Researcher: The target is a Cupin type-2 domain-containing protein from Bacillota.

Target sequence: MQVVTVNKIRKEDRPGITMKTIFDESIIEGGRTMMGTVSIPAGARIPIEGFGAHEQDEYGLVLKGSILTMSGGKEYRVSSGQATFIPRGEEHWAYNDGQEDCEIVWILVNR

Starting antibody Fv: VH: QVQLVQSGAEVKKPGASVKVSCKASGYIFKFLFINWMRQAPGQGLEWMGWIVALDGETTYADKFQGRVTFTLDTSISTAYMELSRLRSDDTAVYYCARLRQSWFGQIIADIWGQGTLVTVSS VL: DVVMTQSPLSLPVTLGQPASISCRSSQSVSWTKSTSGLHWYLQKPGQSPQLLIYEASKRFSGVPDRFSGSGSGTDFTLKISRVEAEDVGVYYCMQSLKSPATFGQGTKLEIK

Modelled complex:
């Protein structure tokens, strides 16, 4: 078992959000999974315009706050205690229309 | 469609300051991340830093820390770069560019201003 | 800082022939096996740089399909399948994964 203290992980240099990778694919040989966190401040949108998509399946869990998201042509509000799954290739965006940071655990899995 | 229009060329003496403007149009300004670069004559590109329009958060390259300041005027959708204590080796074309960000946080300068020539000579 | 090293620095090419530009980083600039913070720009004479390829292999909107990018980790390549007269200029690779963002020295492509 490996234990990591997330508060001691150096944030990645990304303007407008705080992103941390906890475990990358190299945790095991031939690994296919990444795990990390993101904090999305009030008023931030990802991507800045339009939609994003990626080759990994995405699992998420909102720890704090809420996010407005469009995914697969449908709109969702995802709040603290709720989990999400976005299949690879599905177009999505996220927007924090609230008044506090939205904190999310994310997991990306290559098939 | 997003456009970035920069202020005109400037001639400055050593020790002075310069303030270059970058006006954005065709986009909601508070969602912009603005990158600043420069290119000395006959040289490559050099990154100076960025500013986040949403909250004014800045990051400066170490080389410019203490001499450069990025600011915003959201009422006119304009970003500014001010470089102080100018030296002759600060002569360059200064560019602003929009940073495109994805969920994975890729930072890509996708829309560039036309550039502003700043000449520092005695 | 991540040092980006381009090869070659000068690239004379005959019209209609392929061209290839290498970019090597001093550290990995790949976030995942499939996602890299490596981008390619063309600066045509007298112009601002323009984005060609982002995230190693993705063509920016309006970029002809004769431009392609590949690579991961520390080694990346930009290819032009058939060089045209309008391809003249200086090509830069740039990494944006690690702060500060850094550029390669540039590769000057010329028609011989």
């Amino acid at each position: 078992m490996q234990v990591v203290t997330v508060n001691k992980i150096r944030k990645e240099d990304r303007p407008g959000i705080t992103m941390k990778t906890i475990f990358d694919e190299s945790i095991i040989e031939g690994g296919r999974t990444m795990m990390g966190t993101v904090s999305i401040p009030a008023g931030a949108r990802i991507p800045i315009e339009g939609f994003g998509a990626h080759e990994q399946d995405e699992y998420g869990l909102v720890l704090k706050g809420s996010i407005l998201t469009m995914s697969g042509g449908k709109e969702y509000r995802v709040s603290s205690g709720q989990a999400t799954f976005i299949p690879r290739g599905e177009e999505h965006w996220a927007y924090n229309d609230g008044q506090e940071d939205c904190e999310i655990v994310w997991i990306l899995v290559n098939r | 469609q997003v456009q970035l229009v920069q202020s005109g060329a400037e001639v400055k003496k050593p020790g002075a300051s310069v303030k270059v403007s970058c006006k954005a149009s065709g986009y909601i300004f508070k969602f912009l991340f603005i990158n600043w670069m420069r290119q000395a004559p006959g040289q490559g590109l050099e990154w100076m830093g960025w500013i986040v329009a949403l909250d004014g958060e800045t990051t400066y390259a170490d080389k410019f820390q203490g001499r450069v300041t990025f600011t915003l005027d959201t009422s006119i959708s304009t970003a500014y770069m001010e470089l102080s204590r100018l030296r002759s080796d600060d002569t360059a074309v200064y560019y602003c560019a929009r940073l495109r960000q994805s969920w994975f946080g890729q930072i890509i300068a996708d829309i560039w201003g036309q550039g502003t020539l700043v000449t520092v000579s005695s | 800082d991540v040092v980006m090293t381009q090869s070659p620095l000068s690239l004379p090419v005959t019209l209609g022939q392929p061209a290839s530009i290498s970019c090597r980083s001093s550290q990995s600039v790949s976030w995942t096996k499939s996602t890299s913070g490596l981008h390619w720009y063309l600066q045509k004479p007298g112009q601002s740089p323009q984005l060609l390829i982002y995230e190693a292999s993705k063509r920016f909107s309006g970029v002809p399909d004769r431009f392609s990018g590949s690579g991961s980790g520390t080694d990346f390549t930009l290819k032009i399948s058939r060089v045209e007269a309008e391809d003249v200029g200086v090509y830069y690779c740039m990494q944006s994964l690690k702060s500060p963002a850094t550029f390669g020295q540039g590769t000057k492509l010329e028609i011989k």

Modeller: All the structures and binding outcomes here are computed predictions, and none comes from an assay.

Researcher: Numbering each chain sequentially, with H: for heavy, L: for light and no prefix for the target, what does H:E57R in CDR-H2 do?

Modeller: It underperforms the starting template in silico. The glutamate only grazes K11 and G16. Arginine could bring unwelcome positive charge near K11, but that is an inference, since the variant's structure is uncertain.

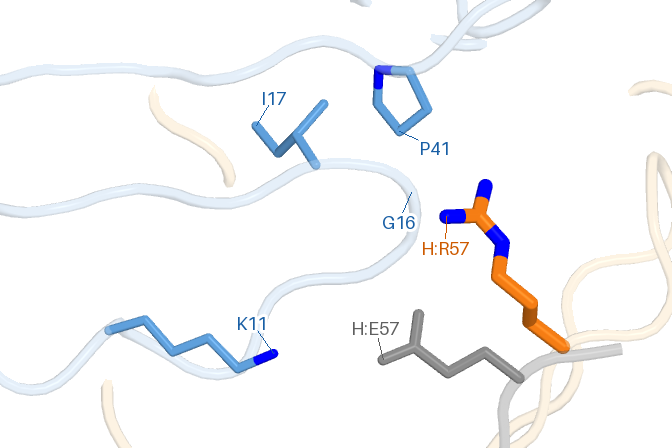
H:E57R is shown with K11, G16, I17 and P41, with the old side chain gray, the new one orange and target residues blue. Throughout, dashed lines are the polar contacts of just the one model drawn; the discussion ignores those that don't recur across predictions.

Researcher: What about H:F31Y in CDR-H1?

Modeller: Predicted binding is weaker. Phenylalanine lies at the fringe of G43 and I48. Tyrosine adds only a hydroxyl, and without a reliable model of the variant, the contacts don't explain the loss.

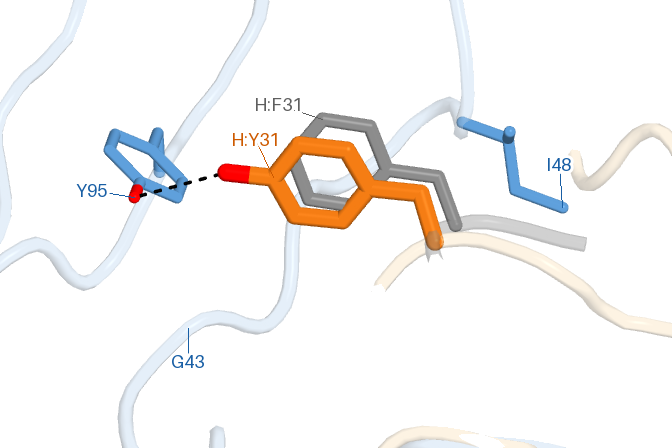
H:F31Y is shown with G43, I48 and Y95.

Researcher: And H:K30Y with H:F33W, in the same loop?

Modeller: The calculation disfavors the pair. H:K30 has no stable contact, while H:F33 rests against P15, G16 and I48. Tryptophan might crowd that spot, but the variant cannot be placed with confidence, and either substitution could be responsible.

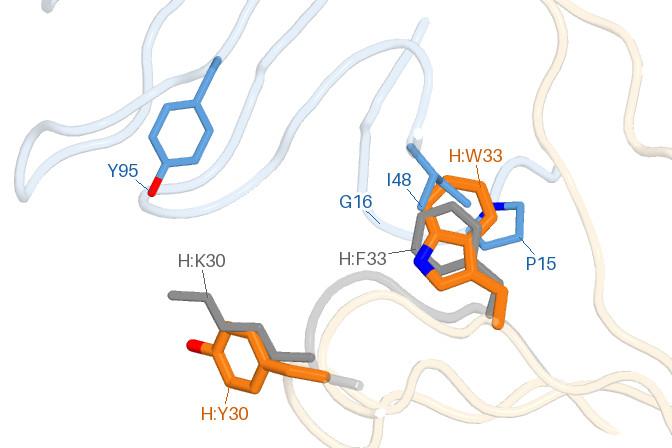
H:K30Y and H:F33W appear with P15, G16, I48 and Y95.

Researcher: How does H:F33I fare?

Modeller: It outperforms the template in silico by a wide margin and replaces it. Isoleucine keeps the P15 contact and gives up G16 and I48. Elsewhere, H:F31 now meets R45, H:R98 meets I48, and H:R100 hydrogen-bonds to the F51 backbone, although H:Q101 loses I48 and H:F104 loses its backbone hydrogen bond to R14. A smaller hydrophobic side chain may let the surrounding loops settle, which would also fit the tryptophan result.

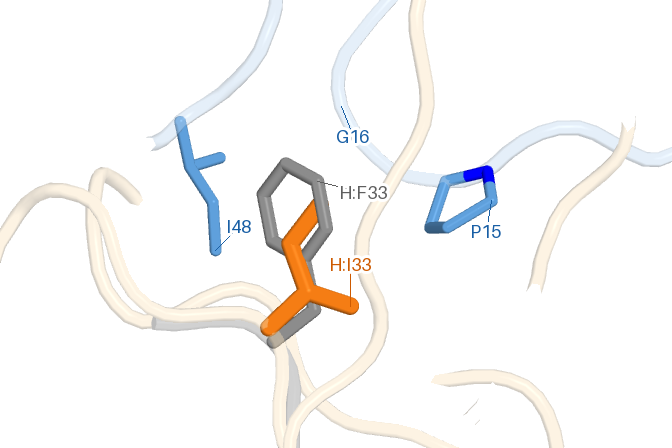
H:F33I is shown with P15, G16 and I48.

Researcher: What happens with H:W50A in CDR-H2?

Modeller: Predicted binding is much weaker, so tryptophan stays. Its ring lies against D13 and P15. The alanine variant yields no trustworthy structure, but a methyl group is probably too small to cover the proline's nonpolar ring.

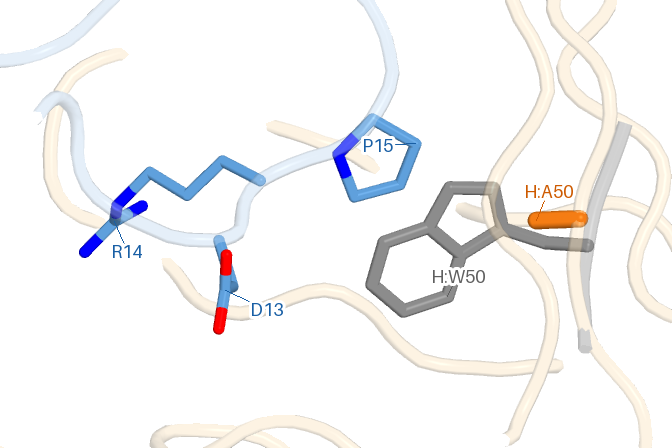
H:W50A appears with D13, R14 and P15.

Researcher: And L:S99T in CDR-L3?

Modeller: The predicted effect is positive, and this variant becomes the template. Serine already touches D13 and hydrogen-bonds to it through its own backbone. Threonine keeps both interactions and adds a side-chain hydrogen bond to D13, perhaps because its extra methyl helps orient the hydroxyl. H:W50 also gains contact with R14, and L:T32 a hydrogen bond to Q56.

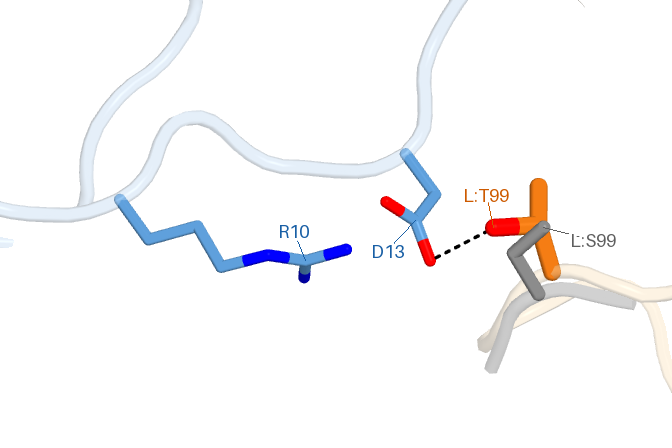
L:S99T is shown with R10 and D13.

Researcher: What does H:Q101W do in CDR-H3?

Modeller: Predicted binding is about the same, so glutamine stays. Its hydrogen bond to the P15 backbone gives way to tryptophan packing against I17 and I46, while H:W50 loses contact with R14 and L:W31 with E12. The new hydrophobic contacts seem roughly to offset the losses.

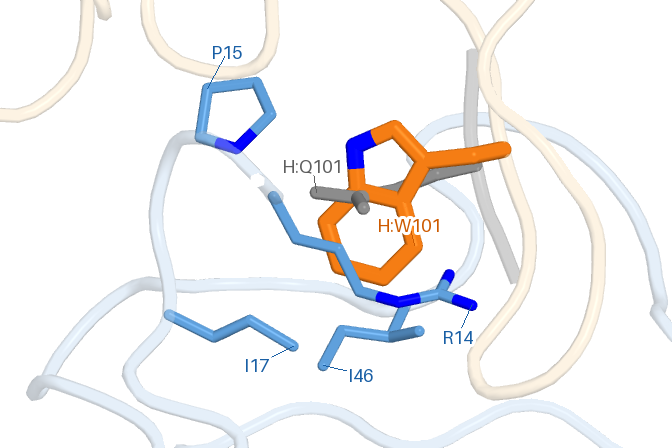
H:Q101W appears with R14, P15, I17 and I46.

Researcher: How about L:K33R in CDR-L1?

Modeller: It is predicted to be harmless, but offers no gain and is not kept. Both residues lie against E25, bond to it through their own backbone, and hydrogen-bond to the G31 backbone. The two long, positive side chains appear interchangeable here, even though the bond from L:T32 to Q56 disappears.

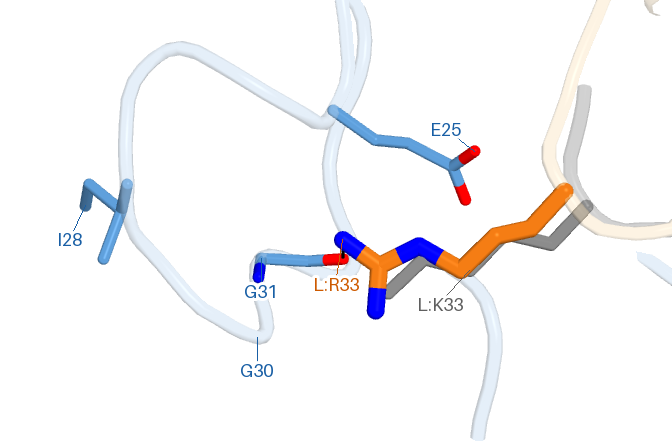
L:K33R is shown with E25, I28, G30 and G31.

Researcher: What if H:I33Y is combined with H:L54K in CDR-H2?

Modeller: The predicted effect is strongly negative, and the template stands. H:I33 sits against P15, and H:L54 against G43 and A44. The variant has no dependable pose. Tyrosine restores aromatic bulk where isoleucine is favored over phenylalanine, and lysine brings charge to a small uncharged patch. Either could hurt, and this pair cannot separate them.

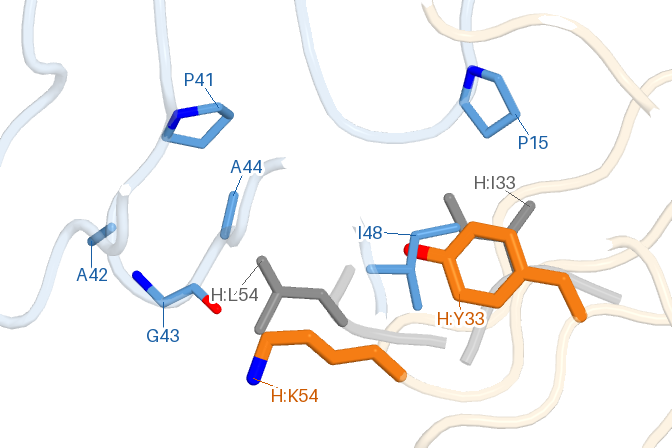
H:I33Y and H:L54K appear with P15, G43, A44 and I48.

Researcher: And L:T32S in CDR-L1 with L:A101F in CDR-L3?

Modeller: Together they are predicted to be helpful, and both enter the template. Serine retains threonine's contact with M34 but lacks its hydrogen bond to Q56 in this model. Phenylalanine just brushes D13, whereas alanine has no lasting contact. Meanwhile H:Q101 gains a hydrogen bond to R14 and H:W50 loses D13. These small shifts don't clearly explain the gain, and neither substitution can be credited alone.

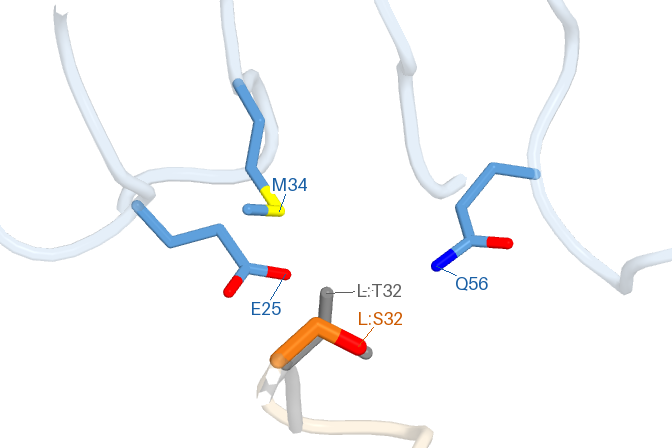
L:T32S is shown with E25, M34 and Q56.

Researcher: What comes of H:R100K in CDR-H3?

Modeller: The predicted effect is neutral, and arginine stays. It hydrogen-bonds to the backbones of E49 and F51, while lysine only skims P47, I48 and E49. Those bonds may add little net benefit, as can happen when water satisfies the same groups.

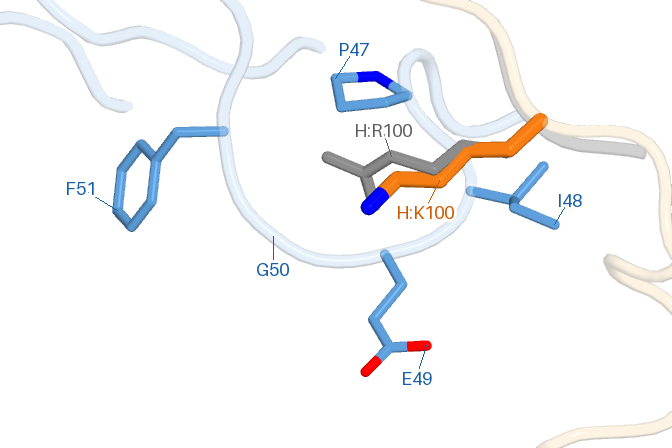
H:R100K appears with P47, I48, E49 and F51.

Researcher: And H:L54E on its own?

Modeller: The calculation strongly disfavors it, so leucine stays. Its packing against G43 and A44 is reduced to glancing glutamate contacts with A42 and G43, and H:F31 loses R45. The patch probably offers a charged group too little in return for shedding water. That would also fit the lysine variant, though only this substitution isolates the position.

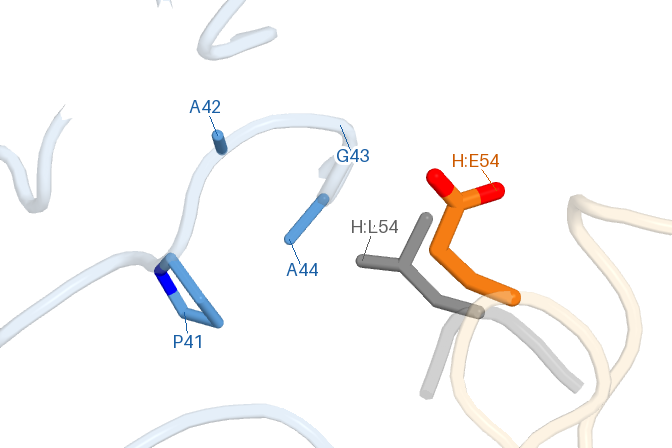
H:L54E is shown with P41, A42, G43 and A44.

Researcher: How do H:W103L and H:I107P perform together in CDR-H3?

Modeller: Predicted binding is stronger, making this the template. Where tryptophan touches I40 and A94, leucine nestles against M19, V38 and I46, and its backbone hydrogen-bonds to R14. Proline gives up isoleucine's packing against R14 and P15, keeping only a faint touch on P15. H:S102 gains a backbone hydrogen bond to R14, and H:E57 a salt bridge with K11. Leucine may fit this hydrophobic pocket better, or proline may restrain the loop in a useful shape, but their shares are unresolved.

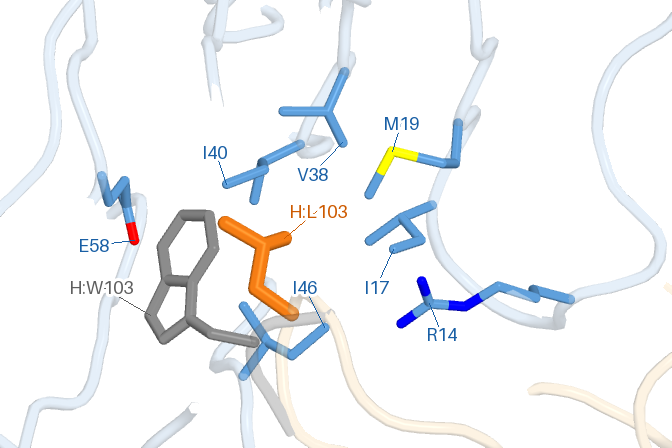
H:W103L appears with R14, M19, V38, I40 and I46.

Researcher: What about H:W50L in CDR-H2 with L:W31N in CDR-L1?

Modeller: The pair performs about level with the template in silico and is not kept. Leucine holds P15 but loses R14. Asparagine has no stable contact, giving up the tryptophan's hydrogen bond to E12 and its packing against E12, M34, W106 and L108. H:V52 also loses P15, and the K11 salt bridge goes. In return, H:L99 reaches P15, H:P107 reaches R14, and L:S32 shifts from M34 to D24. That may compensate, though the contacts don't fully explain why so much loss is tolerated.

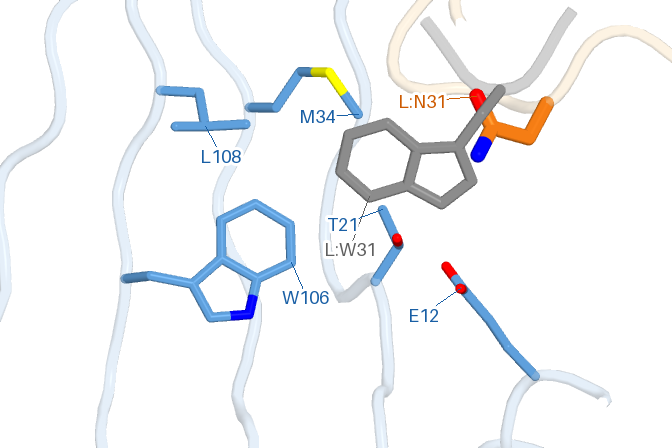
L:W31N is shown with E12, M34, W106 and L108.

Researcher: Which variant ranks best overall?

Modeller: The one carrying H:F33I, H:W103L, H:I107P, L:T32S, L:S99T and L:A101F. Its predicted binding is much stronger than that of the starting antibody, and its interface is modelled with confidence.

Its sequence is: VH: QVQLVQSGAEVKKPGASVKVSCKASGYIFKFLIINWMRQAPGQGLEWMGWIVALDGETTYADKFQGRVTFTLDTSISTAYMELSRLRSDDTAVYYCARLRQSLFGQPIADIWGQGTLVTVSS VL: DVVMTQSPLSLPVTLGQPASISCRSSQSVSWSKSTSGLHWYLQKPGQSPQLLIYEASKRFSGVPDRFSGSGSGTDFTLKISRVEAEDVGVYYCMQSLKTPFTFGQGTKLEIK

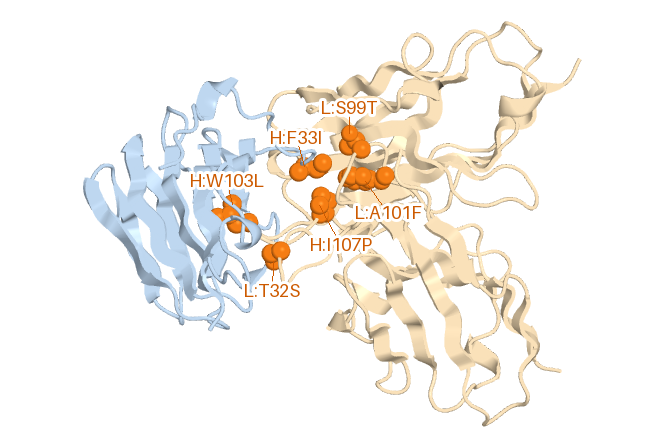
The whole final complex is shown with the target pale blue, the binder pale orange and side chains that differ from the start as orange spheres.

Researcher: So what does this target want from a binder?

Modeller: The predictions favor hydrophobic cover of the right size around P15. That means isoleucine over an aromatic at H:33, and a substantial side chain at H:50, where leucine is tolerated in place of tryptophan in a paired variant. They also favor leucine at H:54, against G43 and A44.

In CDR-H3, they favor H:L103 and H:P107 as a pair, with the leucine against M19, V38 and I46, and the neighboring H:F104 against M19, W106 and L108. In the light chain, L:S32 and L:F101 are likewise favored together.

Polar contacts surround this core in the best model. The CDR-H3 backbone bonds to R14, L:T99 to D13, L:S32 and L:S34 to Q56, and H:Y27 to the backbones of I48 and E49. Salt bridges join H:E57 to K11 and H:R98 to E49. The substitutions at H:100, H:101 and L:33 make little predicted difference, so a visible contact is not always an essential one.

The calculations argue against alanine at H:50, charge at H:54, aromatic bulk at H:33, arginine at H:57 and tyrosine at H:31.